Substitutions in a minibinder against phosphoglycolate phosphatase

The target was a bacterial phosphoglycolate phosphatase: MLKNFIFDWSGTLIDNFHCFSQIYNYIQKELNGPKISDEEIRENFTIPYMKFWNIYYPDMTLEEQNQLFTKYTHQVDEAQIYPGVLETMQNLKKQGHQLFVLSGDPTSKITLQIKNAGLTDYFKKVITDIHDKDLALKQVVNEFNLDPQNTFYIGDTAGDIESGKSAGIKTIGITWGFNSKSTIQKANPDYIINDIIELDLISNS

The starting minibinder was: EESREEREERIEEYEEELELFEEEREEYREIKDLYENDDGGDDGQEVVERLQFYEFWFEIEIRRLERAIERAEEELEEEE

Structure prediction before any mutation:
């Protein structure tokens, strides 16, 4: 049966988490603050993100965080798509499934990153600059006449899972992005996957 | 092997991409400023933080493009 896969971008298909982790570690070194593992970052990371920073730096203000973050932006690695993403997109499209991106990220950023990753032409639609994922998902389902029972939203945060449920479609939580597996489990998605290649199994069900 | 003309075209492409990034960054900043000036309580603060988070990733890509342009321009100078 043909399916529709709607992907978040940052933290789901492209590894912005690595970039965030690098900046955390630069700030930690400057402030002589707590060293924490990537998994602890995932366990505590939230949007809005000041709640996360204030766990470790109770007096840090948004202004102070902005200055520190901006200071280190040029020192992070270039974000790359996660391993297996290109192959998985190729396989799903070859099987006739429809692929979409729906993200709050800016259009110019996503467009360049898709081009650099060799993913041009794989997506039926790339929806960017969204403020309200709940509304945007409902709009995509309606605009493209997608069957909710065969449509999945794939994301890396509890908020993504909640948005997919609000739109009445199936949800896939991934564990390699900004939220931990524990956080994803608590959001109770229809599926949890630890590697993007596992979508091949879901596509065949 | 890239010719001089091909390299000049690549620089122009990078410059066009940079302009688009800078325009969209400005749009995000304008929206964020509206929420900061509105005194909109906890919901307003959440929006400001969300927009700031996306703006950070813009800054990363803008700096990457600036370095790519700078490097390509240096290559042209070395060929003279």
């Amino acid at each position: 049966m043909l399916k529709n896969f709607i992907f978040d971008w940052s933290g789901t298909l492209i590894d912005n988490f690595h970039c965030f982790s690098q900046i955390y570690n630069y700030i930690q070194k400057e402030l002589n603050g707590p060293k924490i593992s990537d998994e602890e970052i995932r366990e505590n990371f939230t949007i809005p993100y000041m709640k996360f920073w204030n766990i470790y730096y109770p007096d840090m203000t948004l202004e102070e965080q902005n200055q520190l973050f901006t200071k280190y932006t040029h020192q992070v690695d270039e974000a790359q798509i996660y391993p297996g993403v290109l192959e998985t997109m190729q396989n799903l499209k070859k099987q006739g499934h429809q692929l979409f991106v729906l993200s709050g990220d800016p259009t110019s950023k996503i467009t360049l990153q898709i081009k650099n990753a060799g993913l041009t032409d794989y997506f039926k639609k790339v929806i960017t600059d969204i403020h309200d994922k709940d509304l945007a998902l409902k709009q995509v389902v309606n605009e493209f006449n997608l069957d909710p029972q065969n449509t999945f939203y794939i994301g890396d945060t509890a908020g993504d899972i909640e948005s997919g449920k609000s739109a009445g479609i199936k949800t896939i939580g991934i564990t390699w992005g900004f939220n931990s597996k524990s956080t994803i489990q608590k959001a109770n998605p229809d599926y949890i996957i630890n590697d993007i290649i596992e979508l091949d199994l879901i596509s065949n069900s | 092997e890239e010719s001089r003309e091909e390299r000049e075209e690549r620089i122009e492409e990078y410059e066009e991409e940079l302009e688009l990034f800078e325009e969209e960054r400005e749009e995000y900043r304008e929206i964020k400023d509206l929420y900061e000036n509105d005194d909109g309580g906890d919901d307003g603060q959440e929006v400001v933080e969300r927009l700031q988070f996306y703006e950070f990733w813009f800054e990363i890509e803008i700096r990457r493009l600036e370095r790519a342009i700078e490097r390509a321009e240096e290559e042209l100078e070395e060929e003279e």

All structures and outcomes here were computed rather than measured, and real binding may differ.

The first mutant, E24V with E49D, was predicted to be strongly detrimental relative to the starting sequence, the initial working design. Binder Glu24, on helix 1, had hydrogen-bonded to the backbone of target Thr107 and Ser108, and binder Glu49, on helix 2, to that of target Tyr49 and Met50. Valine's side chain cannot hydrogen-bond and aspartate has less reach, but the mutant could not be placed reliably, and neither substitution could be singled out.

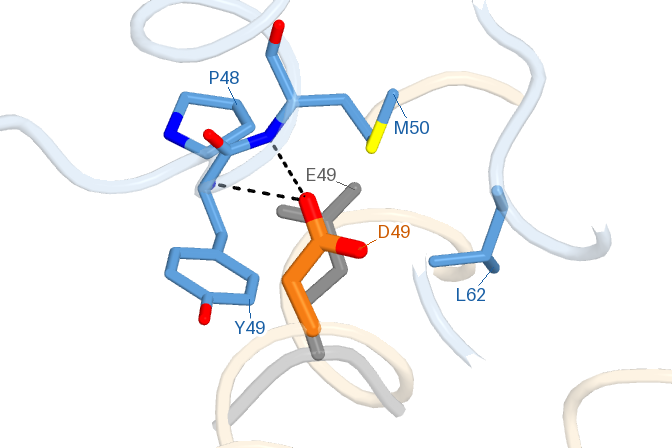
E49D beside target Pro48, Tyr49, Met50 and Leu62, with the old side chain gray, the new one orange and the target's residues blue. Each close-up shows one of several predicted models, with close polar atoms joined by dashes; the text follows the consensus of the predictions, so the two can differ.

E49Q made for a far better predicted binder, which became the working design. Glutamine kept glutamate's backbone hydrogen bonds and its packing against target Pro48, Tyr49, Met50 and Leu62, while binder Glu13 lost a salt bridge to target Lys115. These contacts did not explain the gain.

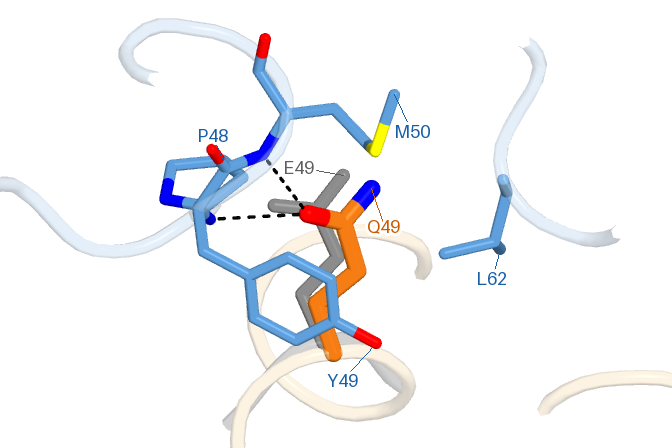
E49Q among target Pro48, Tyr49, Met50 and Leu62.

With E24A and E46D, predicted affinity fell below that of the working design. Alanine only grazed the target's Pro106 and Ser108, without glutamate's hydrogen bonds, and binder Asp46 kept target Pro48 but lost Ile47. Shortening either side chain could have loosened the fit.

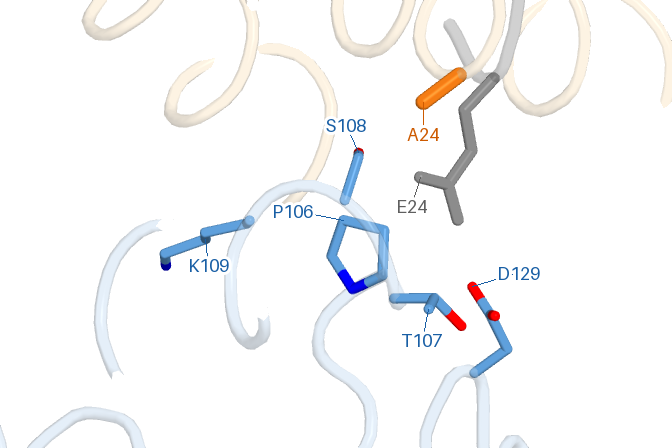
E24A near target Pro106, Thr107, Ser108 and Asp129.

Following Q52A, the modelled complex was less stable. Binder Gln52, on helix 2, had rested against target Tyr49 and Asn66, whereas alanine reached only Tyr49. That loss apparently outweighed a new salt bridge from binder Arg64 to target Glu78.

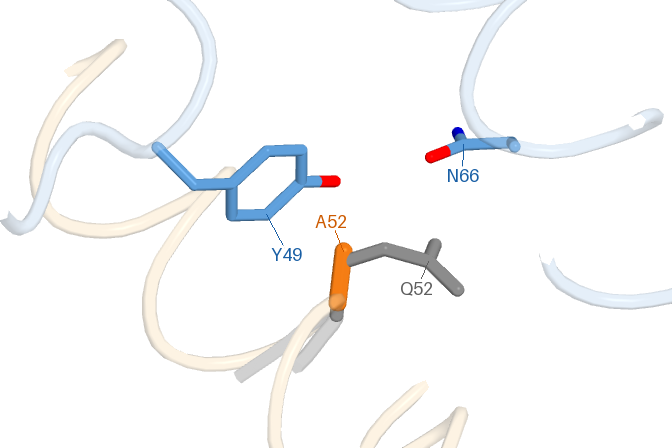
Q52A beside target Tyr49 and Asn66.

The mutant combining E24Q, R50I and Y54I was computed to be highly detrimental. Binder Gln24 gained a hydrogen bond to target Asp129 but lost the one to Thr107, and binder Ile50 still touched target Ile47. Replacing binder Tyr54 removed a backbone hydrogen bond to target Gly104, leaving only contact with Pro106. A weaker hold on this stretch of backbone may have been responsible.

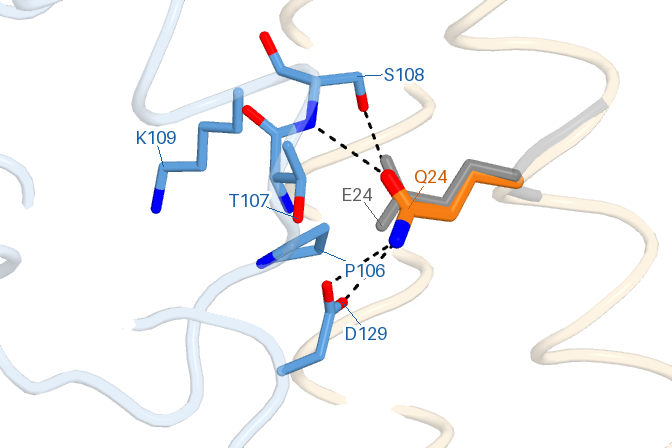
E24Q near target Thr107, Ser108 and Asp129.

E61K with R64F gave a much worse predicted binder, with no dependable placement. Binder Glu61 had lightly brushed target Leu112 and Gln113, and binder Arg64 had lain against target Glu78. Reversing a charge near the target's lysine-bearing helix or adding a bulky ring could each have hurt.

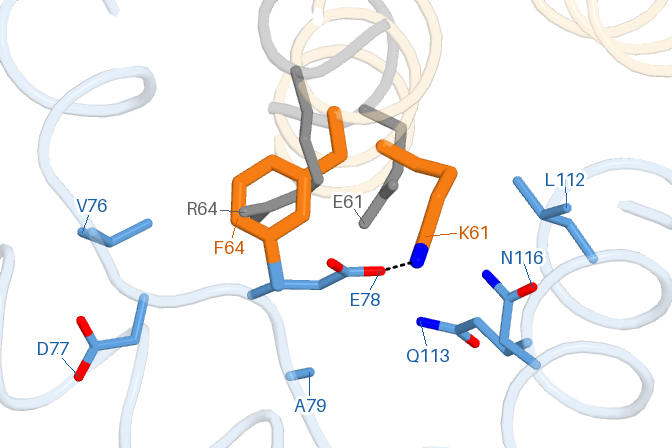
R64F and E61K with target Glu78, Leu112 and Gln113.

With E46L and E61S, expected affinity dropped sharply, and the binder's position became uncertain. Binder Glu46 had contacted target Ile47 and Pro48, while binder Glu61 had made only glancing contact. Both substitutions removed negative charge, but those modest contacts did not account for so large a drop.

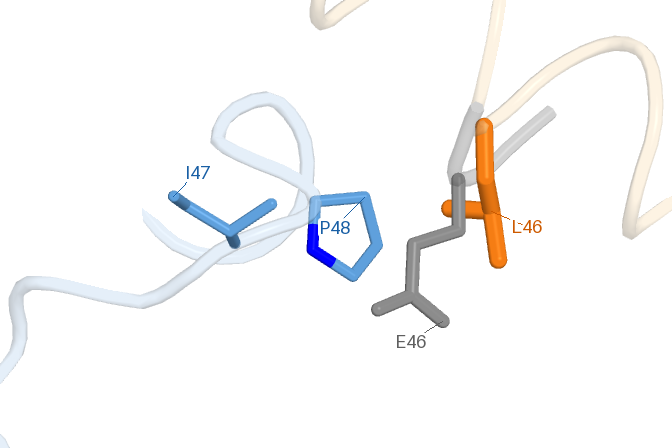
E46L beside target Ile47 and Pro48.

After F56Q, the predicted complex was less stable. Binder Phe56 had packed against target Tyr49, Asn66 and Phe69. Glutamine still touched Phe69 and hydrogen-bonded to target Tyr49, Gln65 and Asn66. Polar groups must give up water to form such bonds, so in this background they may not have repaid the loss of the ring.

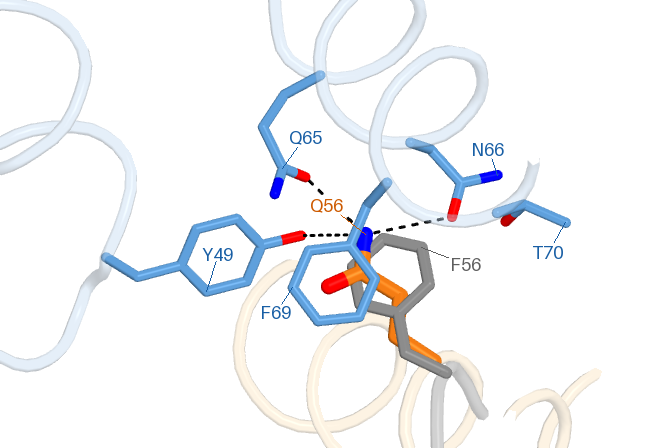
F56Q among target Tyr49, Gln65, Asn66 and Phe69.

Together, F53W, Y54N, R63H and R64I were predicted to be beneficial, and all entered the working design. Binder Trp53 kept target Phe20, Phe45 and Tyr49 and added Ile47 and Phe178, perhaps filling a hydrophobic pocket better. Binder Asn54 preserved the bond to target Gly104, binder His63 touched target Thr73 as well as His74, and binder Ile64 stayed against target Glu78. No substitution could take the credit alone.

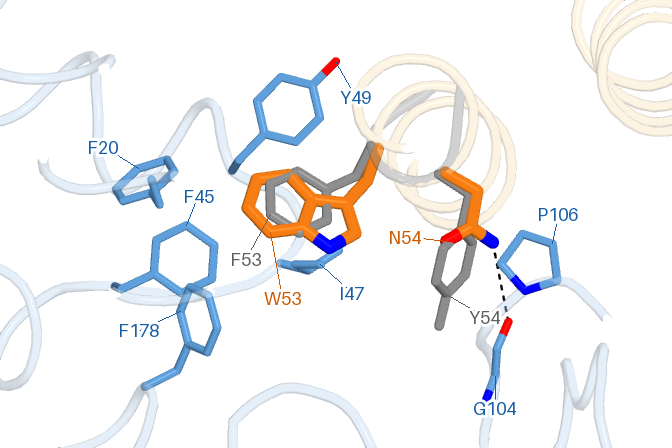
F53W and Y54N with target Phe20, Phe45, Gly104 and Phe178.

Q49F made for a far worse predicted binder that could not be positioned with confidence. A phenyl ring cannot reproduce binder Gln49's hydrogen bonds to the backbone of target Tyr49 and Met50, and its bulk may also have crowded the site.

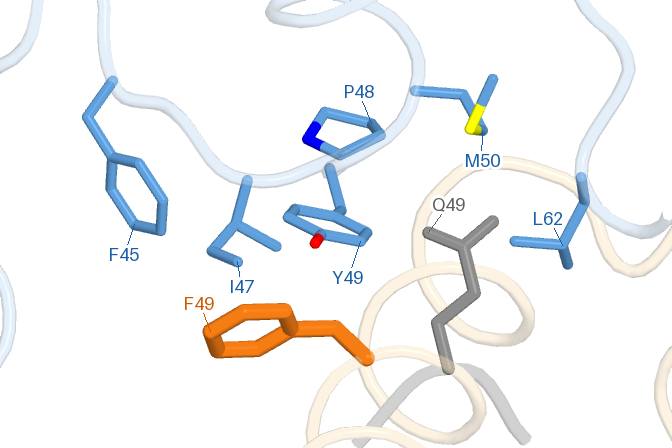
Q49F near target Pro48, Tyr49, Met50 and Leu62.

With E24K, Y28F, L51F and E61R, computed affinity decreased greatly, and no trustworthy arrangement emerged. Binder Glu24, Tyr28 and Glu61 had hydrogen-bonded to target Ser108, Asp129 and Gln113 respectively, while binder Leu51 had skimmed target His131. Reversing two charges and removing a hydroxyl plausibly disrupted those bonds.

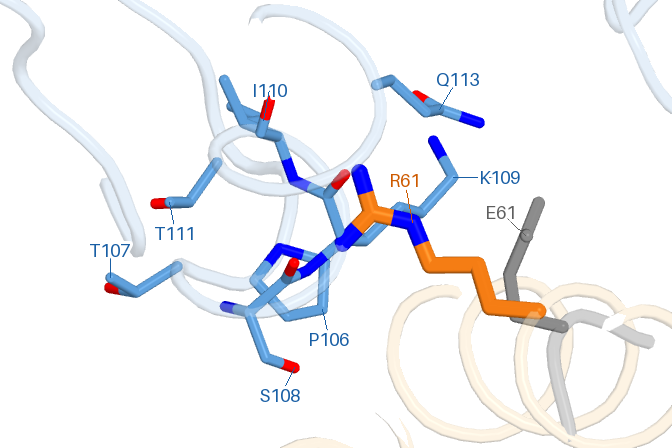
E61R, with the mutant laid onto the earlier design's pose, near target Lys109 and Gln113.

Following E24I, Y28G and F58T, the modelled complex lost stability. All three original binder residues had touched target Pro106, but afterwards only Ile24 did, and the hydrogen bonds to target Thr107, Ser108 and Asp129 were gone. Aromatic rings stack well on proline, so lost packing may have mattered too.

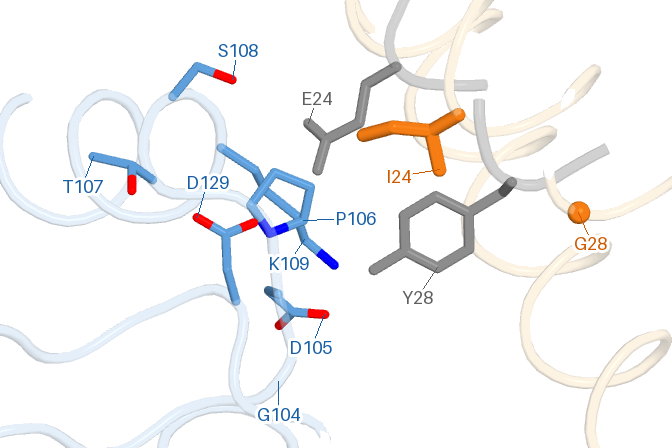
E24I and Y28G around target Pro106, Ser108 and Asp129.

The Q49E reversion was predicted to be inconsequential, and the working design kept glutamine. Packing and the backbone bonds to target Tyr49 and Met50 were unchanged. Glutamine's earlier advantage therefore seemed to depend on the surrounding sequence, rather than on any general intolerance of charge here.

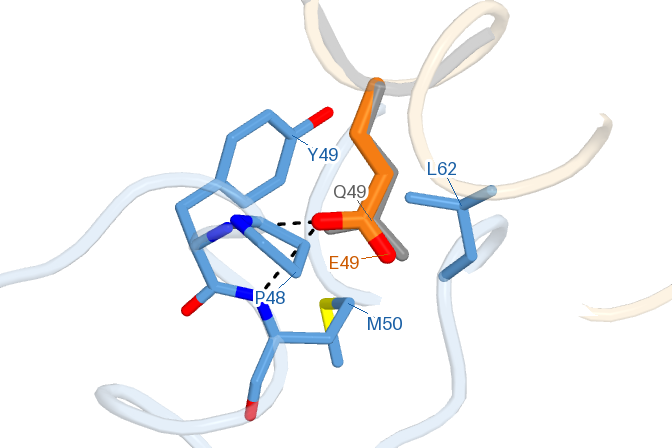
Q49E among target Pro48, Tyr49, Met50 and Leu62.

F56L with E59R produced a worse predicted binder. Binder Leu56 kept target Asn66 and Phe69 but lost Tyr49, while binder Arg59 reached target Thr70 in addition to Thr73. Either the reduced packing or the reversed charge could have been the cause.

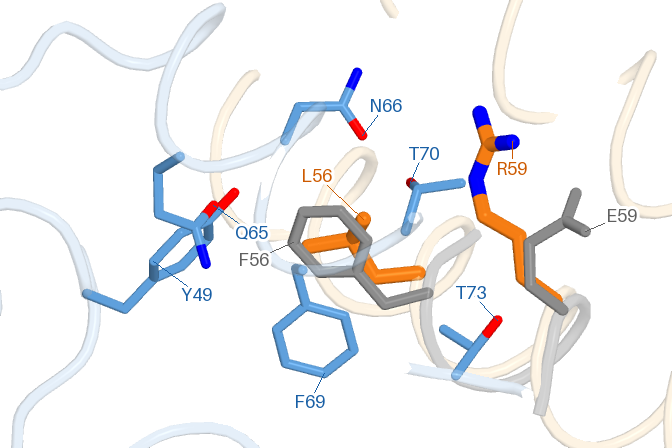
F56L and E59R beside target Tyr49, Phe69, Thr70 and Thr73.

With R67A, expected affinity roughly matched that of the working design, which stayed as it was. Binder Arg67 had hydrogen-bonded to the backbone of target His74 and Val76, and alanine made no lasting contact. Those bonds apparently contributed little, perhaps because holding a flexible arginine still has its own cost.

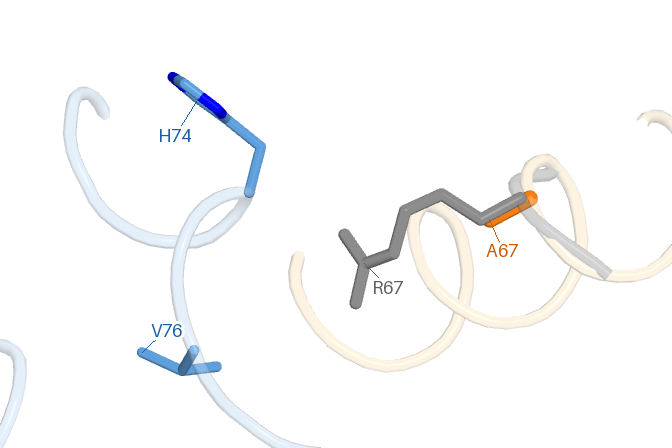
R67A near target His74 and Val76.

After V47M and R50F, the computed complex was more stable, and both were carried forward. Binder Val47 had lacked a consistent partner, but methionine reached target His131. Binder Arg50 had touched target Ile47, whereas phenylalanine lay against target Gly104, Ile130 and His131. The pair probably helped by covering more of these loops with nonpolar side chains.

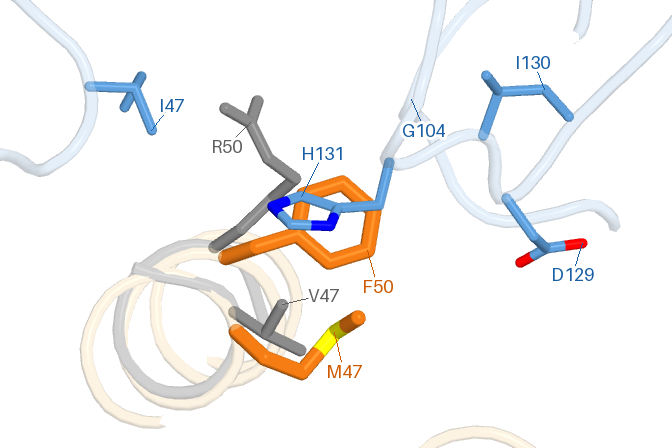
R50F and V47M with target Gly104, Ile130 and His131.

The E24I and Q52H mutant was predicted to be severely detrimental. Binder His52 retained target Tyr49 and Asn66 and added a hydrogen bond to the former. Binder Ile24, however, lost all of glutamate's regular contacts, and helix 1 neighbours Glu17 and Phe21 left target Leu112. This suggested position 24 as the cause, without isolating it.

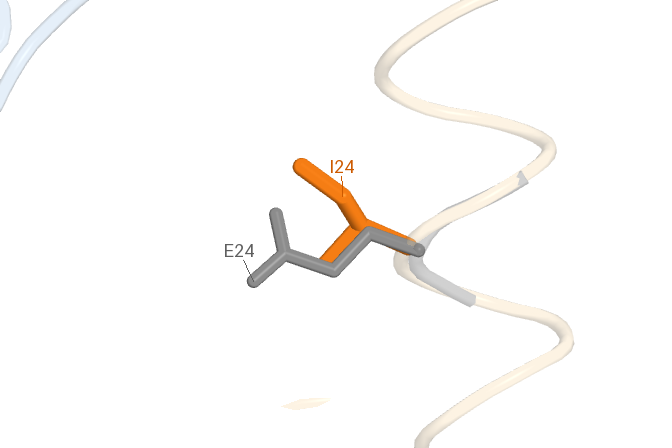
E24I, with the old binder laid onto the new pose and no target residue close enough to draw.

F21L, G41S and F56Q made for a better predicted binder and were kept. Binder Leu21 retained target Ser108 and Lys109 but lost Leu112, and binder loop position 41 still had no regular partner. Binder Gln56 hydrogen-bonded to target Gln65 and Asn66, keeping Phe69 but losing Tyr49. Elsewhere, binder Glu17 regained a salt bridge to target Lys115. Since F56Q alone had hurt earlier, its companions or the changed background probably mattered.

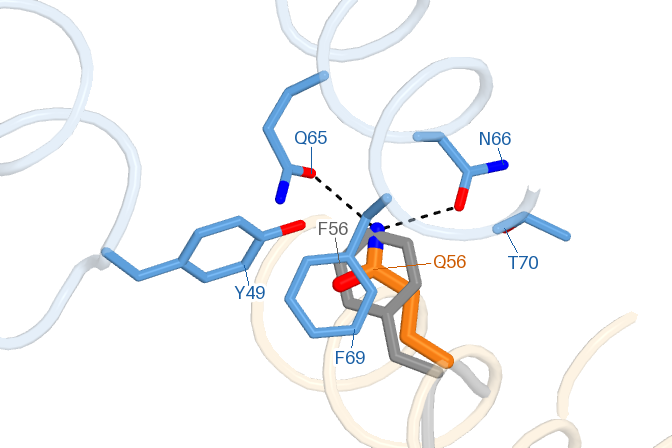
F56Q beside target Tyr49, Gln65, Asn66 and Phe69.

The best design overall, predicted to bind far better than the start, carried F21L, G41S, V47M, E49Q, R50F, F53W, Y54N, F56Q, R63H and R64I: EESREEREERIEEYEEELELLEEEREEYREIKDLYENDDGSDDGQEMVQFLQWNEQWFEIEIHILERAIERAEEELEEEE

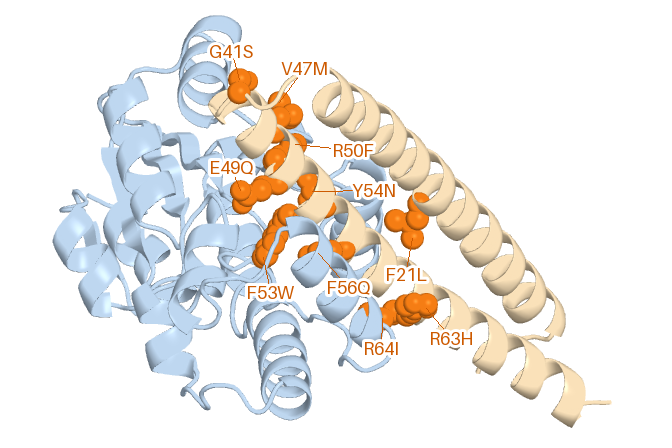
The final complex, with the target pale blue, the binder pale orange and side chains that differ from the start as orange spheres.

Against this target, the predictions favored polar side chains able to bond to its backbone: glutamate at binder position 24 for target Thr107 and Ser108, glutamine or glutamate at 49 for target Tyr49 and Met50, and asparagine or tyrosine at 54 for target Gly104. Around these they favored large nonpolar groups, although the evidence came from combined substitutions: binder Trp53 in the aromatic pocket, binder Met47 and Phe50 over target His131, and binder Tyr28 and Phe58 on target Pro106. Binder position 52 suited glutamine, and 56 took phenylalanine or, depending on context, glutamine.

The predictions disfavored phenylalanine at binder position 49 and alanine at 52. Every mutant that replaced binder Glu24, Glu46 or Glu61 also fared worse, though none changed them alone. Extra hydrogen bonds did not by themselves ensure better predicted binding.